# Designing an antibody Fv against a cupin domain protein

The target is a cupin type-2 domain-containing protein from Eubacteriales. Its site consists of strands and neighbouring loops, where acidic side chains accompany exposed hydrophobic ones.

Target sequence: MEIVNFLRQPAQIESVHGGEGLCRNCRVLGPESFDTPVRFLYYTVLPSGASFGEHTHGDDNEVYLVLEGSGLYSMNGEAASVEAGDVLINKPFAFHFLKNTGDSEMRVLVFEVYNR

Starting Fv: VH: EVKLHQSGAELVNPGASVKISCKAPGYTFTSFNMEWVKQRPGHGLEWIGEIIPRNGRTNYNEKFKDKATFTADTSSNTAYMQLSSLTSDDSAVYYCAKGAGFYWGQGTTVTVSS VL: DIELTQSPSSMYASLGERVTITCKASQDISGVLNWFQQKPGKSPKTLIYHTNRLKDGVPSRFSGSGSGQDYSLIISSLEFEDMGIYYCLQYYGRPLTFGGGTKLELK

Computed backbone of the complex, before any changes:
């Protein structure tokens, strides 16, 4: 019941937060799957040059786990280079974006925990 | 408070090397790139390159790849730039800058005697 | 390399005047551009990040706009303390590159 293979889930081809390019965006689990304040779990594949557009968070933490690839990350205007194995913590109300600056696909797990 | 503090001014002979330090307290040193920038009077700003303290990787501007060497000491939250084989063209003010220039150090003046 | 062309290279302006400084990139940089002010003998001071975001402590008379290749810094009503040199910086690509600067002087 609670075992999901995110590599075999259907994905939407869409822009994420108005970013560049189109990503394969898979909603793996929604809030219905959790008894705690986890809003969702997404698996997103960014082609080279694609991005999650700049946006501002609500009262939650959003976590990006970089599984593969490399990119440019910015939180509140401060830039960081990121690679596979990096865990990116988007603080409540923070402005941020993520861009695939590598030559291959960037693969990211995304989950969000809201404050009740 | 983020406050980048650079080592003091240097007066050096041609052909020598210098090592400039940039102490970076007040934030998680490993999270952000550290940029190095050169400014000569009247010549604007030139990016020398950057170091990612989390993994020690560097990106050098091709113009400076044989001039500058970056290191970082995560135990002391300090980034370093070594400039080698100094000439009069290396006389400048050098800055460290965090997160693509969001915060800047006070600058280090290097003067190469001729 | 991504080139940034600032215009004008220098200008004179009167107190209270609206000032516009432009920065044109040689390619689309998706808004990944900051603006800095530098006064004589001082280190650069960030004003605007990511095209139009005002850094904390910067007066609200400063604003930024643009997209793609074309970006602007605007001072809505010039004050005496705004004299200095203004630079744009792109961090979309490597190497990072700066505009050539705009020297702003009181008329």
């Amino acid at each position: 019941m609670e075992i999901v293979n995110f590599l075999r889930q259907p994905a939407q081809i869409e822009s994420v937060h108005g970013g560049e390019g189109l990503c394969r965006n898979c909603r793996v689990l929604g809030p219905e799957s959790f008894d705690t304040p986890v809003r969702f779990l997404y698996y997103t594949v960014l082609p080279s040059g694609a991005s999650f557009g700049e946006h501002t968070h609500g009262d939650d933490n959003e976590v990006y786990l970089v599984l593969e690839g490399s990119g440019l990350y910015s939180m509140n205007g401060e830039a960081a280079s990121v690679e596979a194995g990096d865990v990116l913590i988007n603080k409540p109300f923070a402005f941020h974006f993520l861009k695939n600056t590598g030559d291959s696909e960037m693969r990211v797990l995304v989950f969000e925990v809201y404050n009740r | 408070e983020v406050k980048l503090h650079q080592s003091g001014a240097e007066l050096v002979n041609p052909g020598a090397s210098v090592k400039i330090s940039c102490k970076a307290p007040g934030y998680t040193f490993t999270s952000f790139n550290m940029e190095w920038v050169k400014q000569r009077p009247g010549h604007g700003l030139e990016w020398i390159g950057e170091i990612i303290p989390r993994n020690g990787r560097t990106n050098y501007n091709e113009k400076f790849k044989d001039k500058a060497t970056f290191t970082a000491d995560t135990s002391s939250n300090t980034a370093y730039m070594q400039l080698s084989s100094l000439t009069s063209d290396d006389s400048a003010v050098y800055y460290c800058a965090k997160g693509a220039g969001f915060y800047w150090g006070q600058g280090t003046t290097v003067t190469v005697s001729s | 390399d991504i080139e940034l062309t600032q215009s004008p290279s220098s200008m004179y302006a009167s107190l209270g005047e609206r000032v516009t400084i432009t920065c044109k990139a040689s390619q689309d940089i998706s808004g990944v551009l900051n603006w800095f002010q530098q006064k004589p003998g001082k280190s650069p001071k960030t004003l605007i990040y990511h095209t139009n975001r005002l850094k904390d402590g910067v007066p609200s008379r400063f604003s930024g706009s643009g997209s793609g290749q074309d970006y602007s810094l605007i001072i809505s009503s010039l004050e005496f303390e705004d004299m200095g040199i203004y630079y744009c910086l792109q961090y979309y690509g490597r190497p990072l590159t700066f505009g050539g600067g705009t020297k702003l002087e009181l008329k």

Every structure and outcome here is a computed prediction, untested by experiment. Binder residues carry VH or VL and are numbered sequentially along each chain; residues without a chain label belong to the target. Each variant is compared with the parent, the best design up to that point, and replaces it only by ranking better.

## Variant 1

What follows from VH N33->R + VH R54->E, in CDR-H1 and CDR-H2?

Result: The variant ranks far worse. In the parent, both residues hydrogen-bond to S81, and VH R54 forms a salt bridge with D86. The variant cannot be placed reliably, but a glutamate facing D86 would plausibly turn attraction into repulsion.

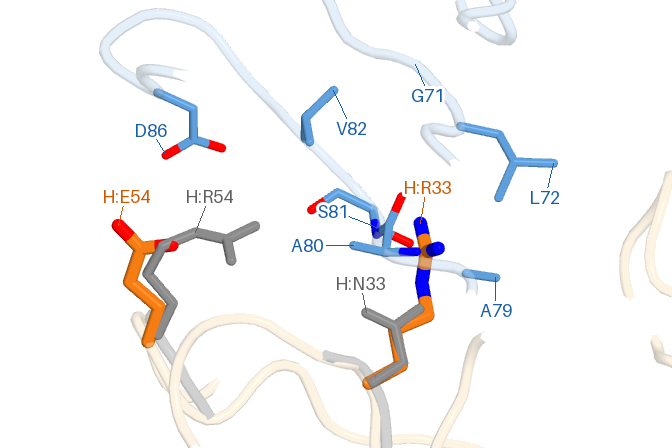
VH N33->R + VH R54->E overlaid on the parent's pose near S81 and D86, with old side chains gray, new ones orange and target residues blue. Throughout, dashed lines are the polar contacts of just the one model drawn; the discussion ignores those that don't recur across predictions.

## Variant 2

How does VH I52->L + VL Y49->R, in CDR-H2 and the light framework, fare?

Result: Predicted binding diminishes sharply. VH I52 originally rests against S81, and VL Y49 against N76, G77 and F95. No dependable pose emerges afterwards, so contacts cannot show which swap does the harm.

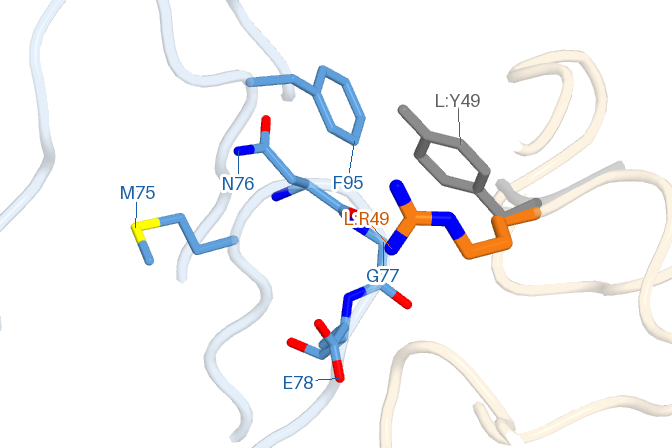
VL Y49->R overlaid on the parent's pose near N76, G77 and F95.

## Variant 3

Where does VH G99->R + VL H50->I, in CDR-H3 and CDR-L2, rank?

Result: It ranks far worse, again with an uncertain pose. In the parent, VH G99 skims G77, E78 and A79, while VL H50 meets E54, F95 and F97. Arginine may not fit the glycine's space, and isoleucine offers E54 no polar partner.

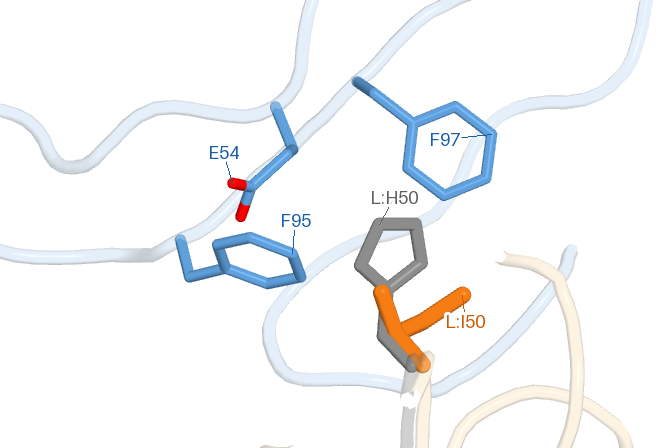
VL H50->I overlaid on the parent's pose near E54, F95 and F97.

## Variant 4

What does VH F102->N + VL R94->H do in the two CDR3 loops?

Result: The ranking is about the same, and the parent stays. VH N102 hydrogen-bonds to E78, perhaps offsetting the lost ring contact with G77 and E78. VL R94 only brushes L72 and S81, and histidine finds no lasting contact.

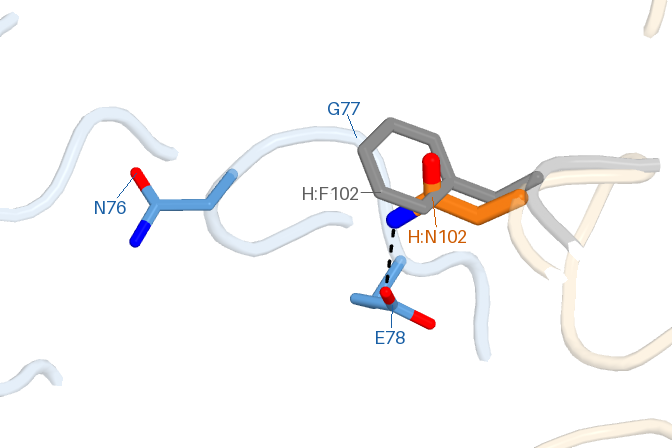
VH F102->N beside N76, G77 and E78.

## Variant 5

What happens when VH F32->A removes a ring from CDR-H1?

Result: The swap is predicted to boost binding and is carried forward. Alanine touches E78 as phenylalanine does, while the salt bridge from VH K98 to E78 disappears. These contacts do not explain the gain.

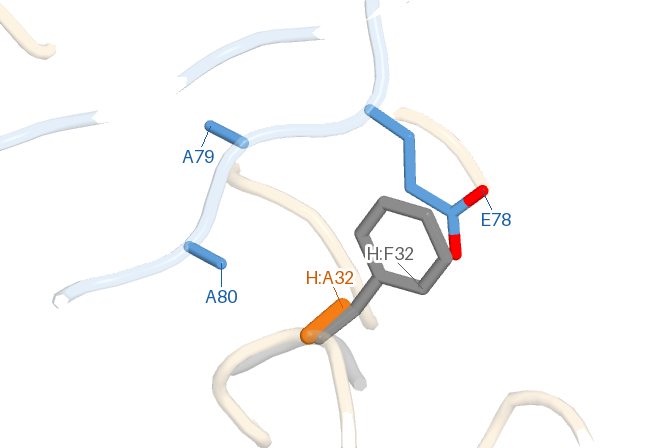
VH F32->A beside E78, A79 and A80.

## Variant 6

How does VL V32->G + VL Y49->M, in CDR-L1 and the framework, compare?

Result: It ranks worse. Glycine gives up valine's contact with F97, and methionine keeps G77 but loses N76 and F95. The reduced packing seems to outweigh a new salt bridge between VL R53 and E54.

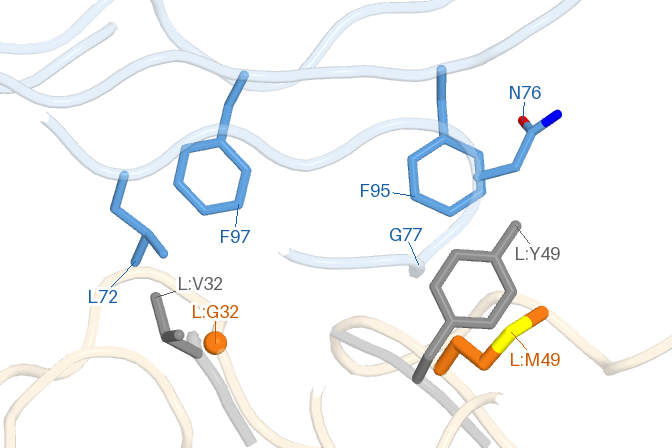
VL V32->G + VL Y49->M near G77, F95 and F97.

## Variant 7

What comes of VH A32->Y + VH T58->I, in CDR-H1 and CDR-H2?

Result: The pair is predicted to diminish binding. Tyrosine keeps the contact with E78, and the VH K98 salt bridge returns; VH 58 engages the target in neither form. Together with variant 5, this suggests that VH 32 favors a small side chain over a ring, though the second swap may contribute.

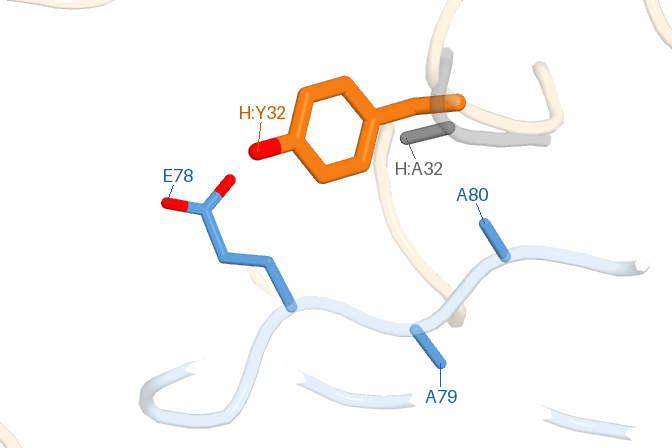
VH A32->Y beside E78, A79 and A80.

## Variant 8

How does the design respond to VL S30->Q + VL Y91->P, in CDR-L1 and CDR-L3?

Result: It ranks worse. Glutamine still touches E20 but trades serine's hydrogen bond there for one to S51. Proline loses tyrosine's contact with A79 and only grazes L72, probably leaving hydrophobic surface uncovered.

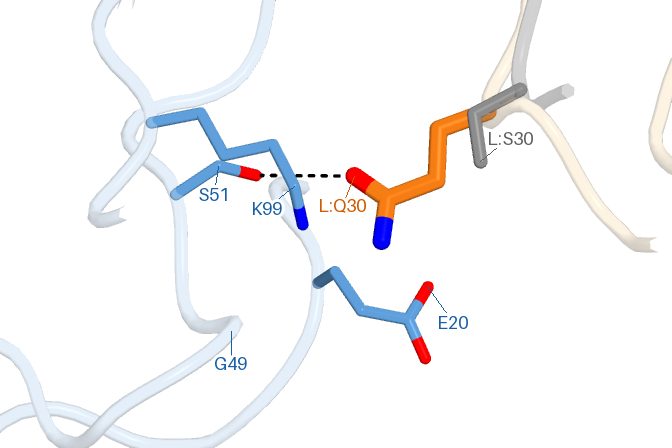
VL S30->Q near E20, S51 and K99.

## Variant 9

What happens when VH A100->F adds a ring to CDR-H3?

Result: The variant ranks better and becomes the parent. Alanine scarcely reaches A79, whereas phenylalanine lies across L72, A79 and A80. VL V32 also shifts from F97 to L72. Burying this nonpolar patch likely outweighs the contacts that VH N33 loses with A80 and VH I52 with S81.

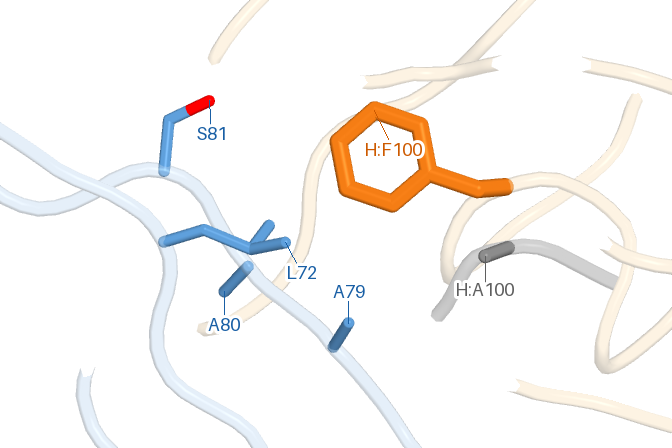
VH A100->F beside L72, A79 and A80.

## Variant 10

What is the effect of VH R54->N + VL S30->Y, in CDR-H2 and CDR-L1?

Result: Predicted binding is greatly diminished. The shorter, neutral asparagine loses both the D86 salt bridge and the hydrogen bond to the S81 backbone. Tyrosine leans on E20 and G49 but lacks serine's hydrogen bond to E20. Either loss could matter.

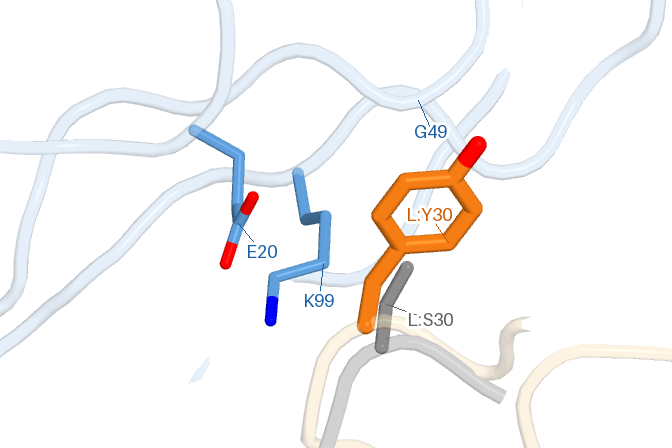
VL S30->Y near E20, G49 and K99.

## Variant 11

Where does VL V32->I + VL Y92->L, in CDR-L1 and CDR-L3, rank?

Result: It ranks better, and both swaps are kept. Isoleucine retains L72 while losing K99 in this model, and leucine retains K99 while losing T101. Elsewhere, VH R54 gains packing against D86, and VL H50 against E54. The aliphatic pair may let the interface settle better, but neither swap can be credited alone.

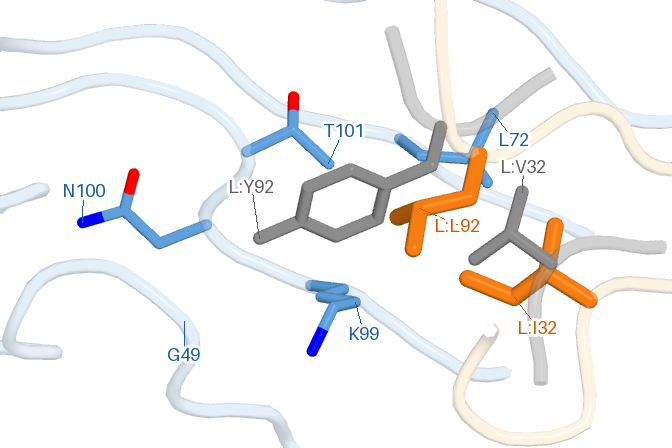
VL V32->I + VL Y92->L near L72, K99 and T101.

## Variant 12

What follows from VH Y103->G + VL S30->M, in CDR-H3 and CDR-L1?

Result: The swaps are predicted to diminish binding. Glycine removes tyrosine's contact with E78. Methionine lies against K99 without serine's hydrogen bond to E20, consistent with a preference for a small hydroxyl side chain at VL 30.

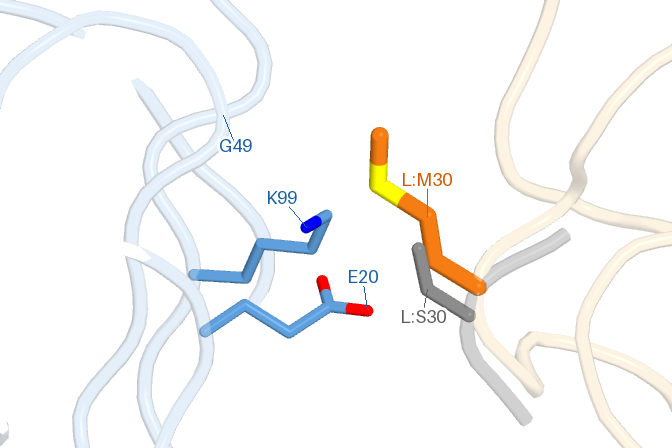
VL S30->M near E20, G49 and K99.

## Variant 13

What does the extra methyl group of VH S31->T do in CDR-H1?

Result: The ranking is essentially unchanged, so serine stays. Both residues sit at the fringe near A80, and threonine also skims E78. New hydrogen bonds from VH T28 and VH Y103 to E78 bring no evident benefit.

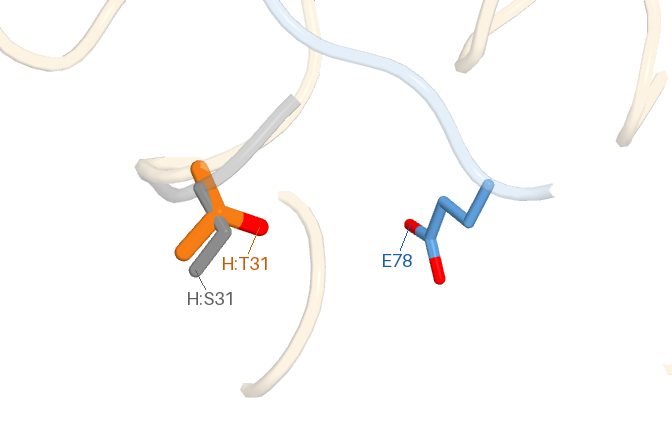
VH S31->T near E78.

## Variant 14

How does VH N33->D + VL L92->Y, in CDR-H1 and CDR-L3, fare?

Result: This variant ranks worse. Aspartate preserves the hydrogen bonds to S81, and the restored tyrosine regains T101. However, the packing against D86 and E54 gained in variant 11 disappears. The reversal may be responsible, or the added negative charge may suit this acidic site poorly.

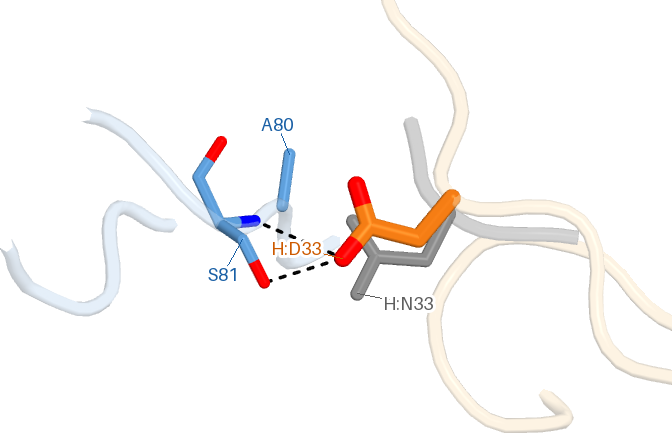
VH N33->D beside A80 and S81.

## Variant 15

What comes of VH F100->W + VL D28->N, in CDR-H3 and CDR-L1?

Result: Predicted binding diminishes. Tryptophan covers L72, A79 and A80 as phenylalanine does and extends to S81, while asparagine removes a like charge near E20. Both changes look helpful, so the contacts leave the decline unexplained.

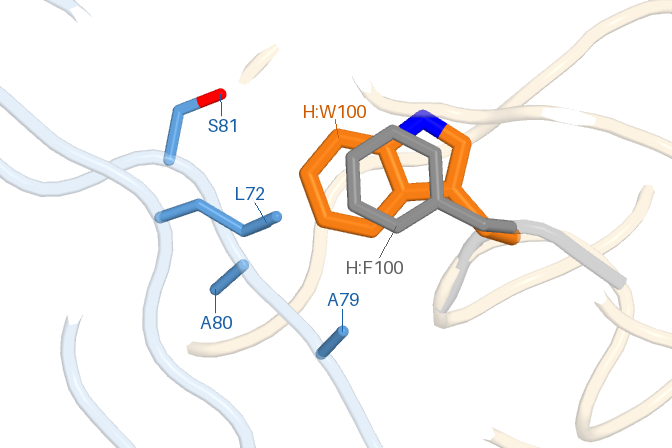
VH F100->W beside L72, A79, A80 and S81.

## Variant 16

How does VH F102->G + VL Y49->L, in CDR-H3 and the light framework, compare?

Result: The pair is predicted to boost binding and passes into the parent. Glycine gives up the ring's contacts with G77 and E78, and leucine keeps G77 while releasing N76. VH A32 and VH Y103 also withdraw from E78. Less bulk around G77 might ease the fit, but lost contacts alone do not account for the gain.

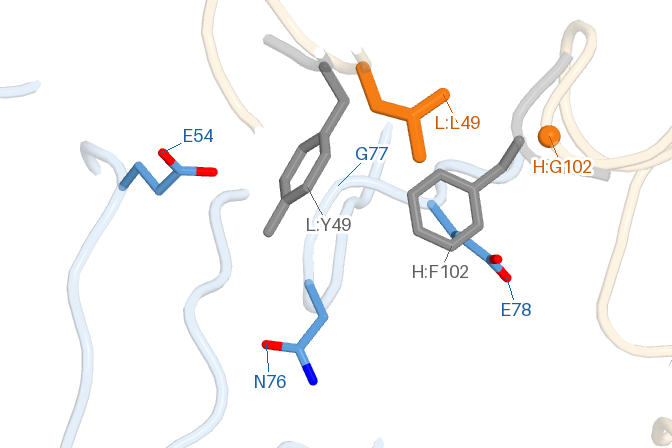
VH F102->G + VL Y49->L near N76, G77 and E78.

## Variant 17

What is the effect of VL I32->Y + VL K55->R, in CDR-L1 and CDR-L2?

Result: The variant ranks far worse. In this parent, VL I32 touches L72 and K99; tyrosine keeps both, adds F97 and hydrogen-bonds to E20. Arginine preserves lysine's salt bridge with E78. VL R94 loses a hydrogen bond to S81, hinting that the larger residues shift the interface, though the size of the drop is not explained.

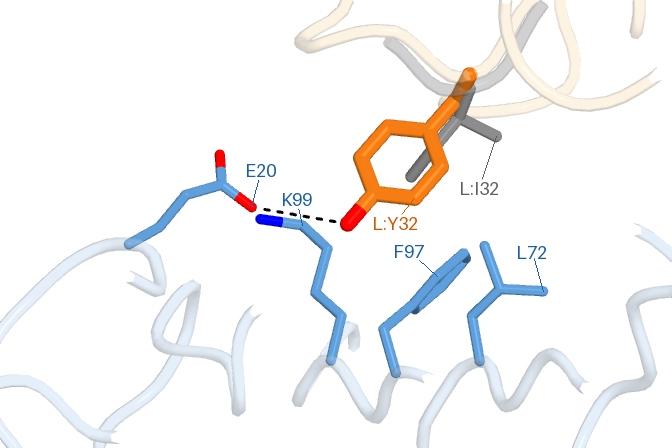
VL I32->Y near E20, L72, F97 and K99.

## Variant 18

What happens with VH R54->S alone, in CDR-H2?

Result: The swap is predicted to diminish binding greatly. Serine loses arginine's contacts with D86 and the S81 backbone, and the parent's salt bridge from VH K98 to E78 also goes. This single swap isolates the value of VH R54, whose reach and charge probably help explain variants 1 and 10 too.

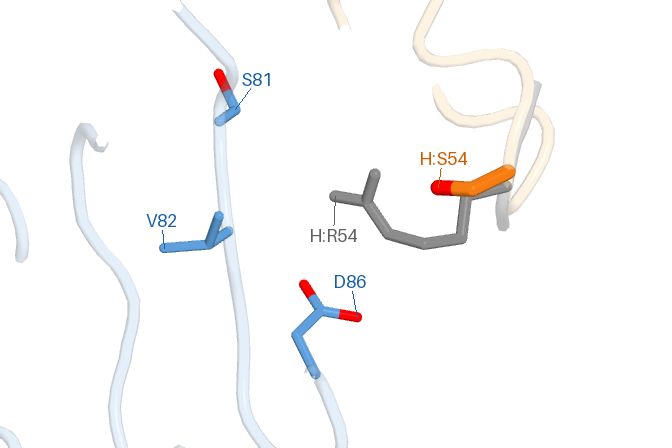
VH R54->S near S81, V82 and D86.

## What the target wants from a binder

The best design is variant 16, which ranks far better than the start. It carries VH F32->A + VH A100->F + VH F102->G + VL V32->I + VL Y49->L + VL Y92->L, and its interface is predicted with confidence.

Final Fv: VH: EVKLHQSGAELVNPGASVKISCKAPGYTFTSANMEWVKQRPGHGLEWIGEIIPRNGRTNYNEKFKDKATFTADTSSNTAYMQLSSLTSDDSAVYYCAKGFGGYWGQGTTVTVSS VL: DIELTQSPSSMYASLGERVTITCKASQDISGILNWFQQKPGKSPKTLILHTNRLKDGVPSRFSGSGSGQDYSLIISSLEFEDMGIYYCLQYLGRPLTFGGGTKLELK

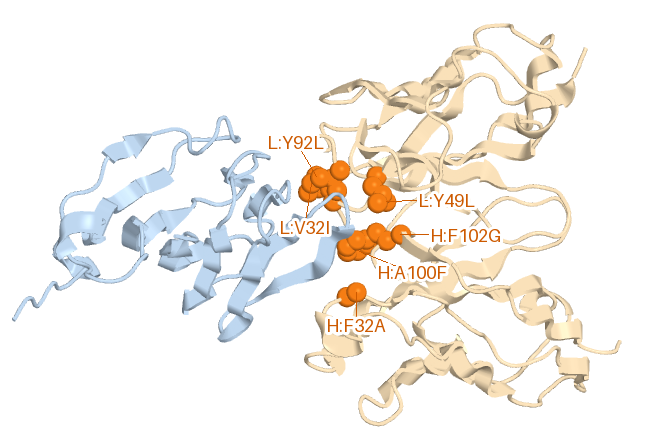
The final complex, with the target pale blue, the binder pale orange and side chains that differ from the start as orange spheres.

The predictions favor hydrophobic cover for L72, A79 and A80, supported by basic residues facing the target's acids. Phenylalanine at VH 100 provides that cover alongside VL Y91 and VL I32. Arginine at VH 54, reaching D86 and the S81 backbone, is the clearest requirement. The final model also pairs VH R57 with E83, VH K98 and VL K55 with E78, and VL R53 with E54, although no variant tests these individually.

Small, neutral hydrogen-bonding residues appear to suit VH 33, facing S81, and VL 30, facing E20. Alanine is favored over a ring at VH 32. Glycine at VH 102 and aliphatic residues at VL 32, VL 49 and VL 92 are also favored, on the evidence of paired swaps only.

Above all, the predictions argue against replacing VH R54. More tentatively, they discourage a charge at VH 33, bulk at VL 30 and either glycine or tyrosine at VL 32. Extra contacts are no goal in themselves: added bulk pays off with phenylalanine on the hydrophobic patch, whereas the best design carries less of it around G77 and E78.